# Shaping a minibinder against a DUF6455 protein

A protein surface that mixes hydrocarbon with charge poses an awkward problem: a binder must cover the greasy parts without stripping water from charged groups and leaving them unpaired. Here the target is a DUF6455 domain-containing protein from Paracoccaceae, possibly just one domain of it, and the binder is a helical minibinder of 87 residues.

Target sequence: MQVNVRPAGPGKDGATTNGGMPMFGSKRIAHHSDLMTRMSETVGADLGEAIAEGRIDAEMLRAATISCAGCDEAAECPSWLDDHAAGAEAPPDYCRNRNLMMALQG

Starting binder: QKFLSKSEKQEIYEHLFFAYKILIRKHSRKEALKYFISLIKSAAKSSGLSPSEILELFLEMFEEWGEEAEDFAEEFKEMLREFFSEQ

Every structure here is a model, and every gain, loss or tie is a computed estimate, not a measurement. All edits are in the binder, and each design is compared with the reference, the best design up to that point.

## 1. p.His27Tyr

With p.His27Tyr, the design comes out far ahead in the prediction and becomes the reference. The starting binder has no reliably modelled placement, whereas Tyr27, in a binder loop, now lies against target Gly48 and Ala52. Such small residues leave a helix surface open, which plausibly suits a broad aromatic ring.

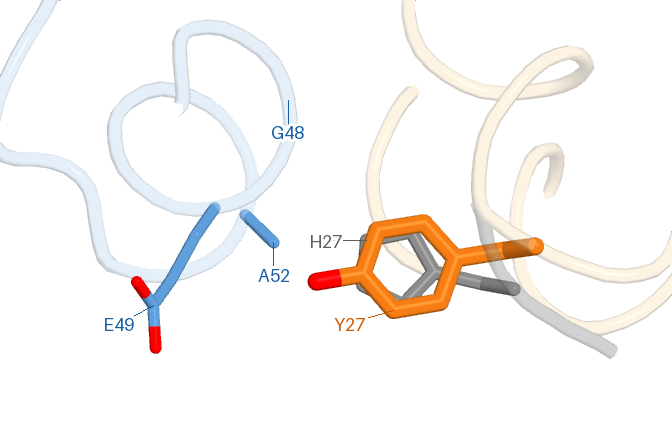
Binder p.His27Tyr beside target Gly48, Glu49 and Ala52, with the old side chain gray, the new one orange and target residues blue. Dashes in these pictures mark polar contacts in a single prediction; the description keeps to bonds found in a majority of the models.

## 2. p.Gln10Leu + p.Leu23Lys

The calculation strongly disfavors p.Gln10Leu + p.Leu23Lys. In the reference, Gln10 has no consistent partner and Leu23 rests on target Ile51; after the edits, the docking is uncertain. Putting a charge against that isoleucine is the likelier cause, although the two edits are not separated.

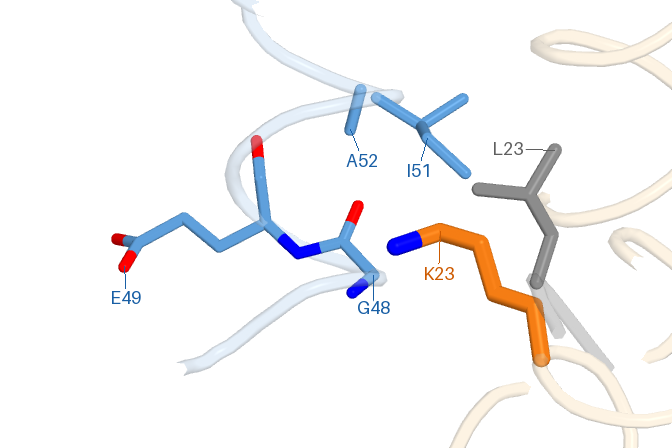
Binder p.Leu23Lys, overlaid on the earlier pose, near target Gly48, Ile51 and Ala52.

## 3. p.Ser7Trp

Computed binding is essentially unchanged by p.Ser7Trp, so the reference stays. Ser7 has no regular contact, and the tryptophan only grazes target Pro22 and Met23. The binder shifts, and its Gln10 replaces its Trp65 against target Ser26. The large ring apparently finds little to bury itself in.

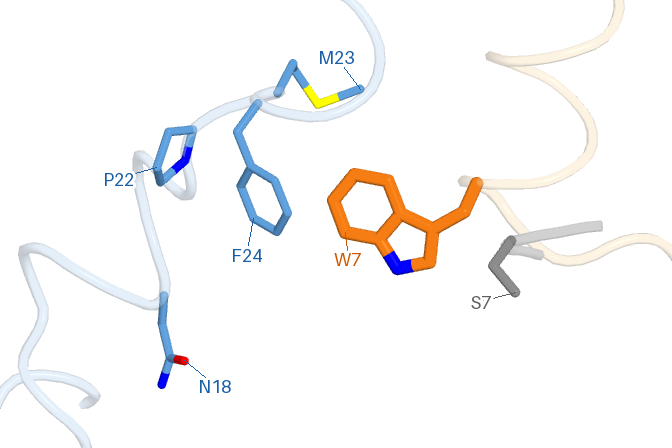
Binder p.Ser7Trp near target Pro22, Met23 and Phe24.

## 4. p.Leu39Gly

p.Leu39Gly is predicted to weaken binding. Leu39, on the binder's second helix, covers target Ile51, Asp57 and Ala58, and without it the model cannot place the binder reliably. Glycine both removes that nonpolar cover and tends to loosen a helix; either could matter.

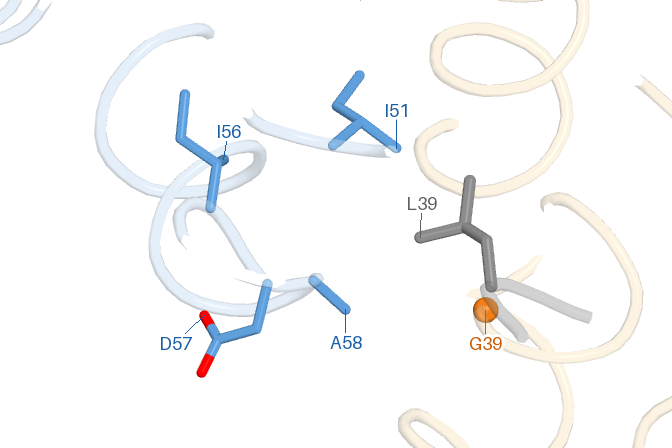
Binder p.Leu39Gly facing target Ile51, Asp57 and Ala58.

## 5. p.Ala19Leu

Computed binding goes down sharply with p.Ala19Leu. Ala19 sits just within reach of target Ile51 and Leu61, but the leucine version has no well-defined binding mode. The chemistry matches, so I suspect the space is simply too tight.

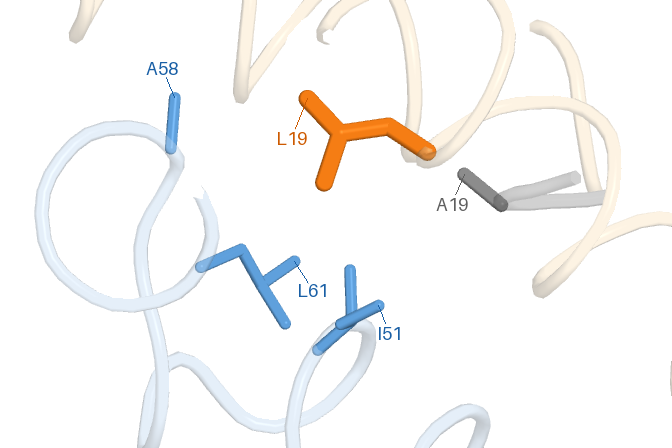
Binder p.Ala19Leu near target Ile51, Ala58 and Leu61.

## 6. p.Leu23Ala + p.Tyr27Phe

The pair p.Leu23Ala + p.Tyr27Phe comes out far behind in the prediction. In the reference, Leu23 meets target Ile51 and Tyr27 meets target Gly48 and Ala52; this design has no dependable pose. Alanine gives up most of the leucine's surface and phenylalanine drops a hydroxyl, but we cannot apportion the loss.

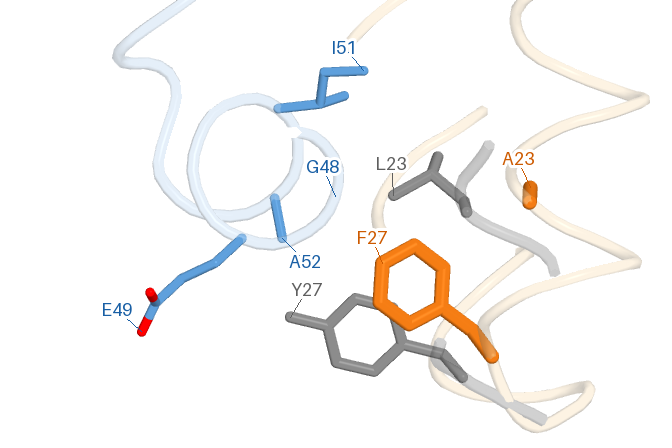
Binder p.Leu23Ala + p.Tyr27Phe, overlaid on the earlier pose, near target Gly48, Ile51 and Ala52.

## 7. p.Ala19Val

p.Ala19Val is computed to be unfavorable. Valine presses on target Ile51 and Leu61, which alanine only brushes, and the binder moves. Together with the larger penalty for leucine, this suggests that extra bulk at 19 disturbs the surrounding fit. Alanine stays.

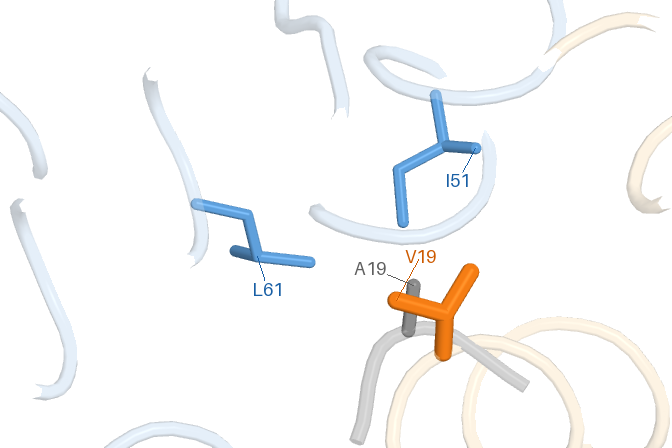
Binder p.Ala19Val against target Ile51 and Leu61.

## 8. p.Phe18Tyr + p.Arg25Asp

The calculation is indifferent to p.Phe18Tyr + p.Arg25Asp, and neither edit is kept. Phe18 lies against target Ser33, Met36, Leu61 and Thr65. In a shifted pose, Tyr18 instead meets target Ile29, Ala30 and Ser33 and hydrogen-bonds to the backbone of target Phe24. Asp25 loses the arginine's contact with target Thr37 and its salt bridge to target Glu41.

Elsewhere the binder gains contacts at target Phe24 and Gly25 and loses others at Ser26, Asp46 and Arg62. The tie may therefore hide gains and losses that cancel.

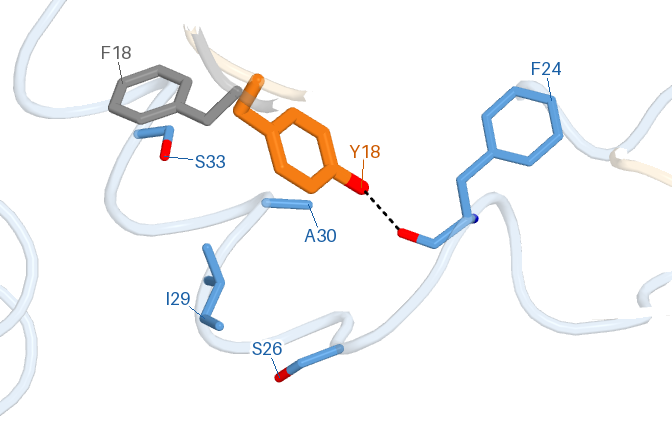
Binder p.Phe18Tyr near target Phe24, Ile29, Ala30 and Ser33, with the old binder overlaid on the new pose.

## 9. p.Lys21Val + p.Leu39Ser

For p.Lys21Val + p.Leu39Ser, computed binding goes down steeply. Lys21 only skims target Ala30 and Ser33, while Leu39 covers target Ile51, Asp57 and Ala58; the edited binder finds no convincing placement. A small polar residue at 39 probably fails to supply that cover, echoing glycine, though Val21 may contribute.

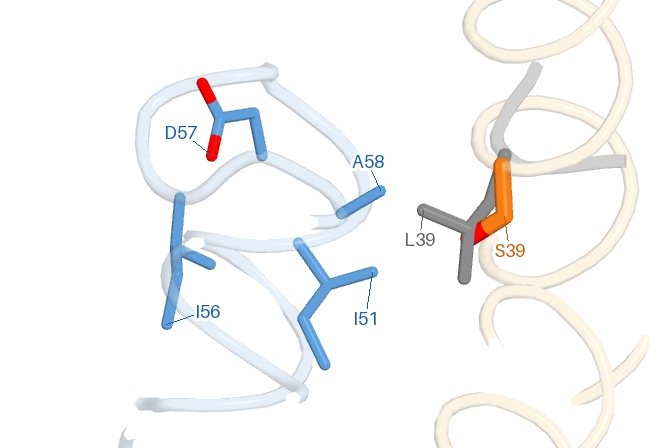
Binder p.Leu39Ser facing target Ile51, Asp57 and Ala58.

## 10. p.Lys26Tyr + p.Trp65His

p.Lys26Tyr + p.Trp65His is heavily disfavored by the calculation, and the docking again becomes uncertain. Lys26 lies along target Asp46, Gly48 and Glu49 and forms a salt bridge with Asp46, which tyrosine cannot do. Trp65 touches target Ser26 and might also support the binder's fold. Either edit could be responsible.

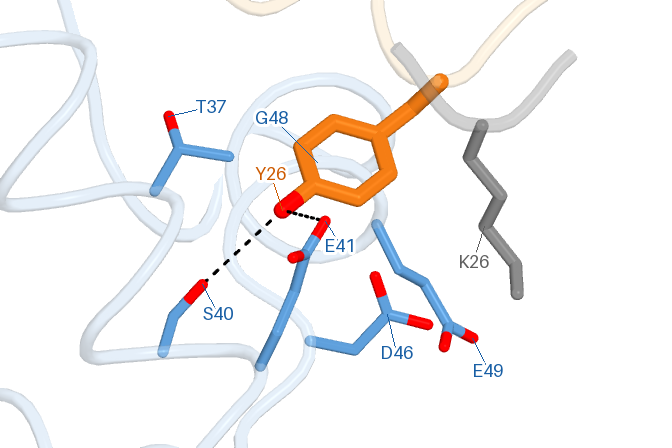
Binder p.Lys26Tyr near target Asp46, Gly48 and Glu49.

## 11. p.Ser7Glu

p.Ser7Glu leaves the prediction level and is not retained. Neither side chain holds a contact with the target, and binder Trp65 merely trades target Ser26 for Met21. With tryptophan also neutral, position 7 looks peripheral.

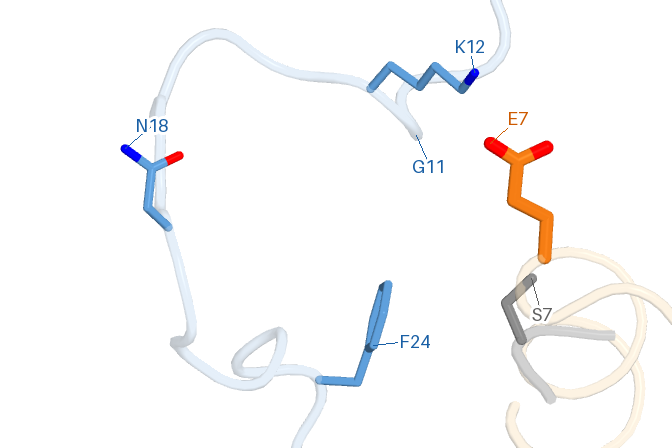
Binder p.Ser7Glu with target Lys12, Asn18 and Phe24.

## 12. p.Ile22Leu

p.Ile22Leu is predicted to strengthen binding, giving a new reference. Leucine keeps the isoleucine's contacts with target Leu47 and Ile51 and adds Thr37. Binder Leu23 also gains target Ala52, while binder Lys26 leaves target Gly48. The two side chains are isomers, so the benefit probably comes from shape, with the branch now farther from the backbone.

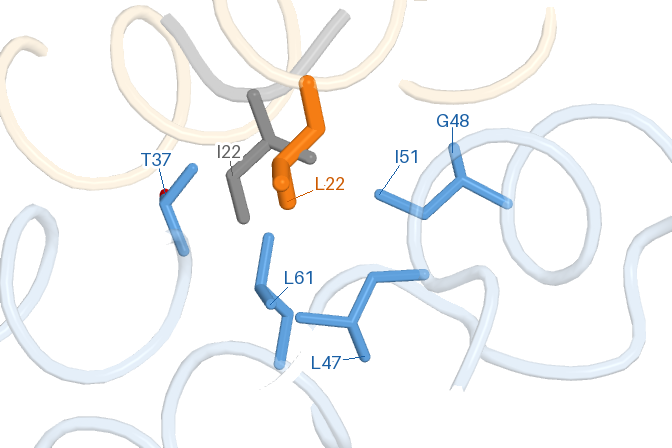
Binder p.Ile22Leu among target Thr37, Leu47 and Ile51.

## 13. p.Leu23Met

p.Leu23Met is computed to be strongly unfavorable. Methionine still reaches target Ile51 but loses Ala52, and binder Lys26 no longer lies against target Asp46. These modest changes do not fully explain so large a drop. Still, this lone edit suggests that 23 needs leucine's branched shape as well as its hydrophobicity, consistent with the paired designs carrying lysine or alanine.

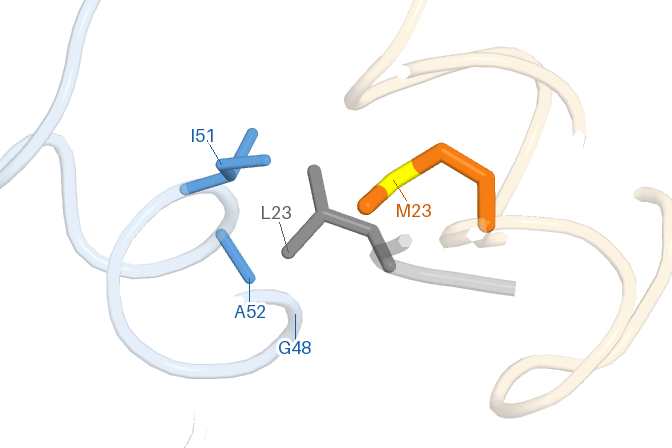
Binder p.Leu23Met beside target Gly48, Ile51 and Ala52.

## 14. p.His15Val

With p.His15Val, computed binding holds steady and the reference stands. His15 contacts target Ile29, Arg62 and Thr65; after a shift in pose, valine contacts target Leu61 and Arg62. The imidazole seems dispensable, perhaps because one set of contacts substitutes for the other.

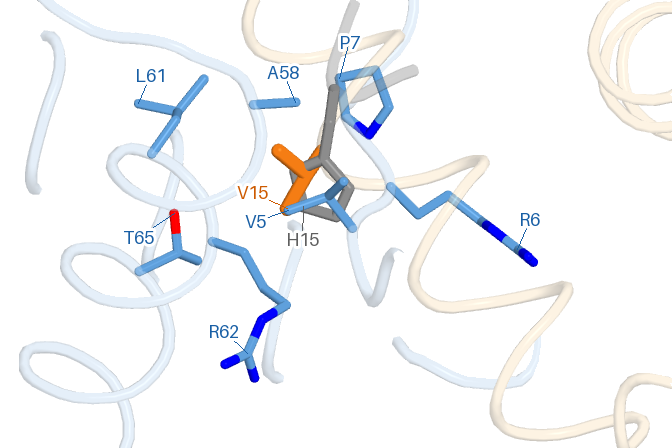
Binder p.His15Val near target Leu61, Arg62 and Thr65.

## 15. p.Leu39Phe + p.Ala43Glu

The calculation favors p.Leu39Phe + p.Ala43Glu, and both edits enter the reference. Phe39 retains target Ile51, Asp57 and Ala58 and extends to Leu61. Where Ala43 hardly reaches target Ala58, Glu43 forms a salt bridge with target Arg62. Between them, binder Ser42 now meets target Asp57 and hydrogen-bonds to the backbone of Ala58. Broader nonpolar cover and a charge pair are both plausible gains, but neither edit is tested alone.

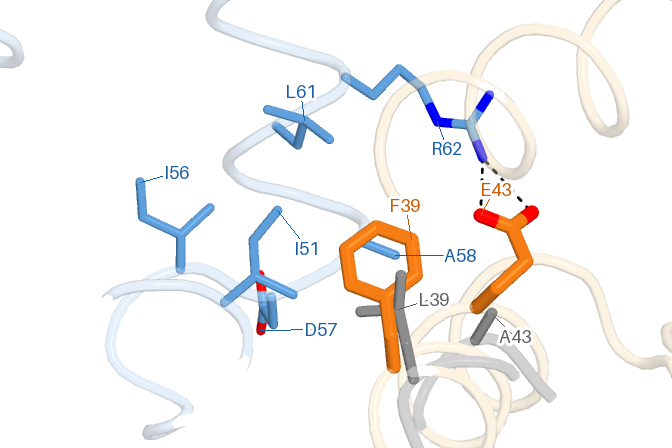
Binder p.Leu39Phe + p.Ala43Glu near target Ile51, Ala58, Leu61 and Arg62, with the old binder overlaid on the new pose.

## 16. p.Lys26Arg + p.Arg81Lys

p.Lys26Arg + p.Arg81Lys is computed to be neutral and is not carried forward. Lys26 touches target Asp46 and Glu49 and forms a salt bridge with the former; arginine bridges both, and binder Tyr27 gains target Glu49. Position 81 stays out of steady contact. Either cation seems adequate at 26, possibly because an added ion pair barely repays the cost of shedding water.

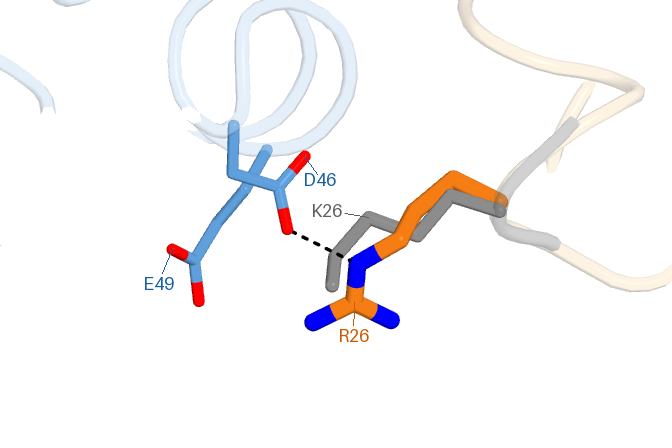
Binder p.Lys26Arg beside target Asp46 and Glu49, with the old binder overlaid on the new pose.

## 17. p.Gln10Glu + p.His15Ile

Computed binding goes up with p.Gln10Glu + p.His15Ile, and both are kept. Gln10 only brushes target Gly25 and Ser26, whereas Glu10 sits firmly against Ser26. Ile15 has the same partners as the histidine, target Arg62 and Thr65, and may suit their hydrocarbon portions better. The contacts change too little to explain the gain clearly, and neither edit can be credited alone.

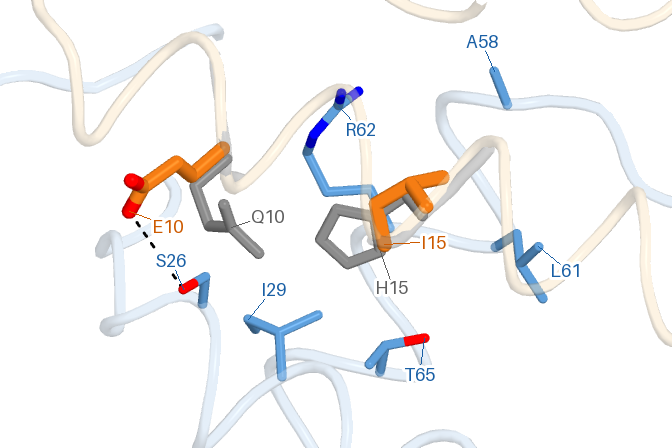
Binder p.Gln10Glu + p.His15Ile near target Ser26, Arg62 and Thr65, with the old binder overlaid on the new pose.

## The resulting binder

Design 17 is the best overall, carrying p.Gln10Glu + p.His15Ile + p.Ile22Leu + p.His27Tyr + p.Leu39Phe + p.Ala43Glu. It comes out far ahead of the start in the prediction, with a confidently modelled interface.

Final binder: QKFLSKSEKEEIYEILFFAYKLLIRKYSRKEALKYFISFIKSEAKSSGLSPSEILELFLEMFEEWGEEAEDFAEEFKEMLREFFSEQ

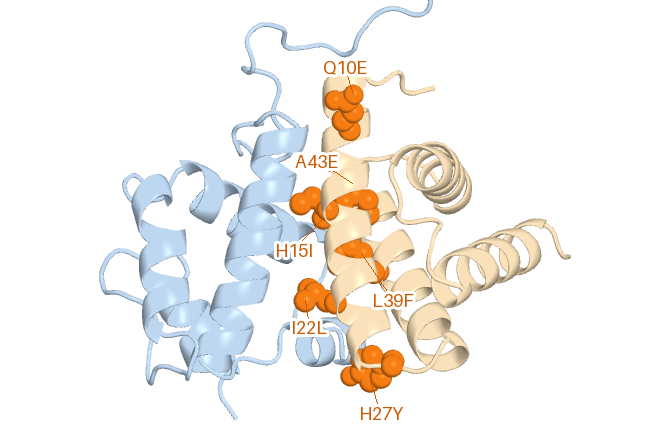
The final complex, with the target pale blue, the binder pale orange and side chains that differ from the start as orange spheres.

## What this target wants

The predictions favor closely fitted nonpolar side chains over target Leu47, Ile51, Ala52, Ala58 and Leu61. On the binder, that means leucines at 22 and 23, tyrosine at 27, a large hydrophobe such as phenylalanine at 39, and a small alanine at 19. Binder Phe18, Ile15 and Tyr35 extend the cover, though the first two can be replaced in designs that tie and Tyr35 is untested.

Around this center, the favored model pairs charges: binder Glu11 and Glu43 with target Arg62, binder Lys21 with target Asp34, binder Arg25 with target Glu41, and lysine or arginine at binder 26 with target Asp46. Binder Glu10 and Glu14 rest on target Ser26. Not every pair need be essential, since one design gives up Arg25 and still ties.

The calculations argue against enlarging binder position 19, stripping the side chain from 39, or replacing Leu23, even with methionine. Removing the positive charge at 26 looks risky, on the evidence of a paired edit, and neither bulk nor negative charge at 7 brings a predicted benefit.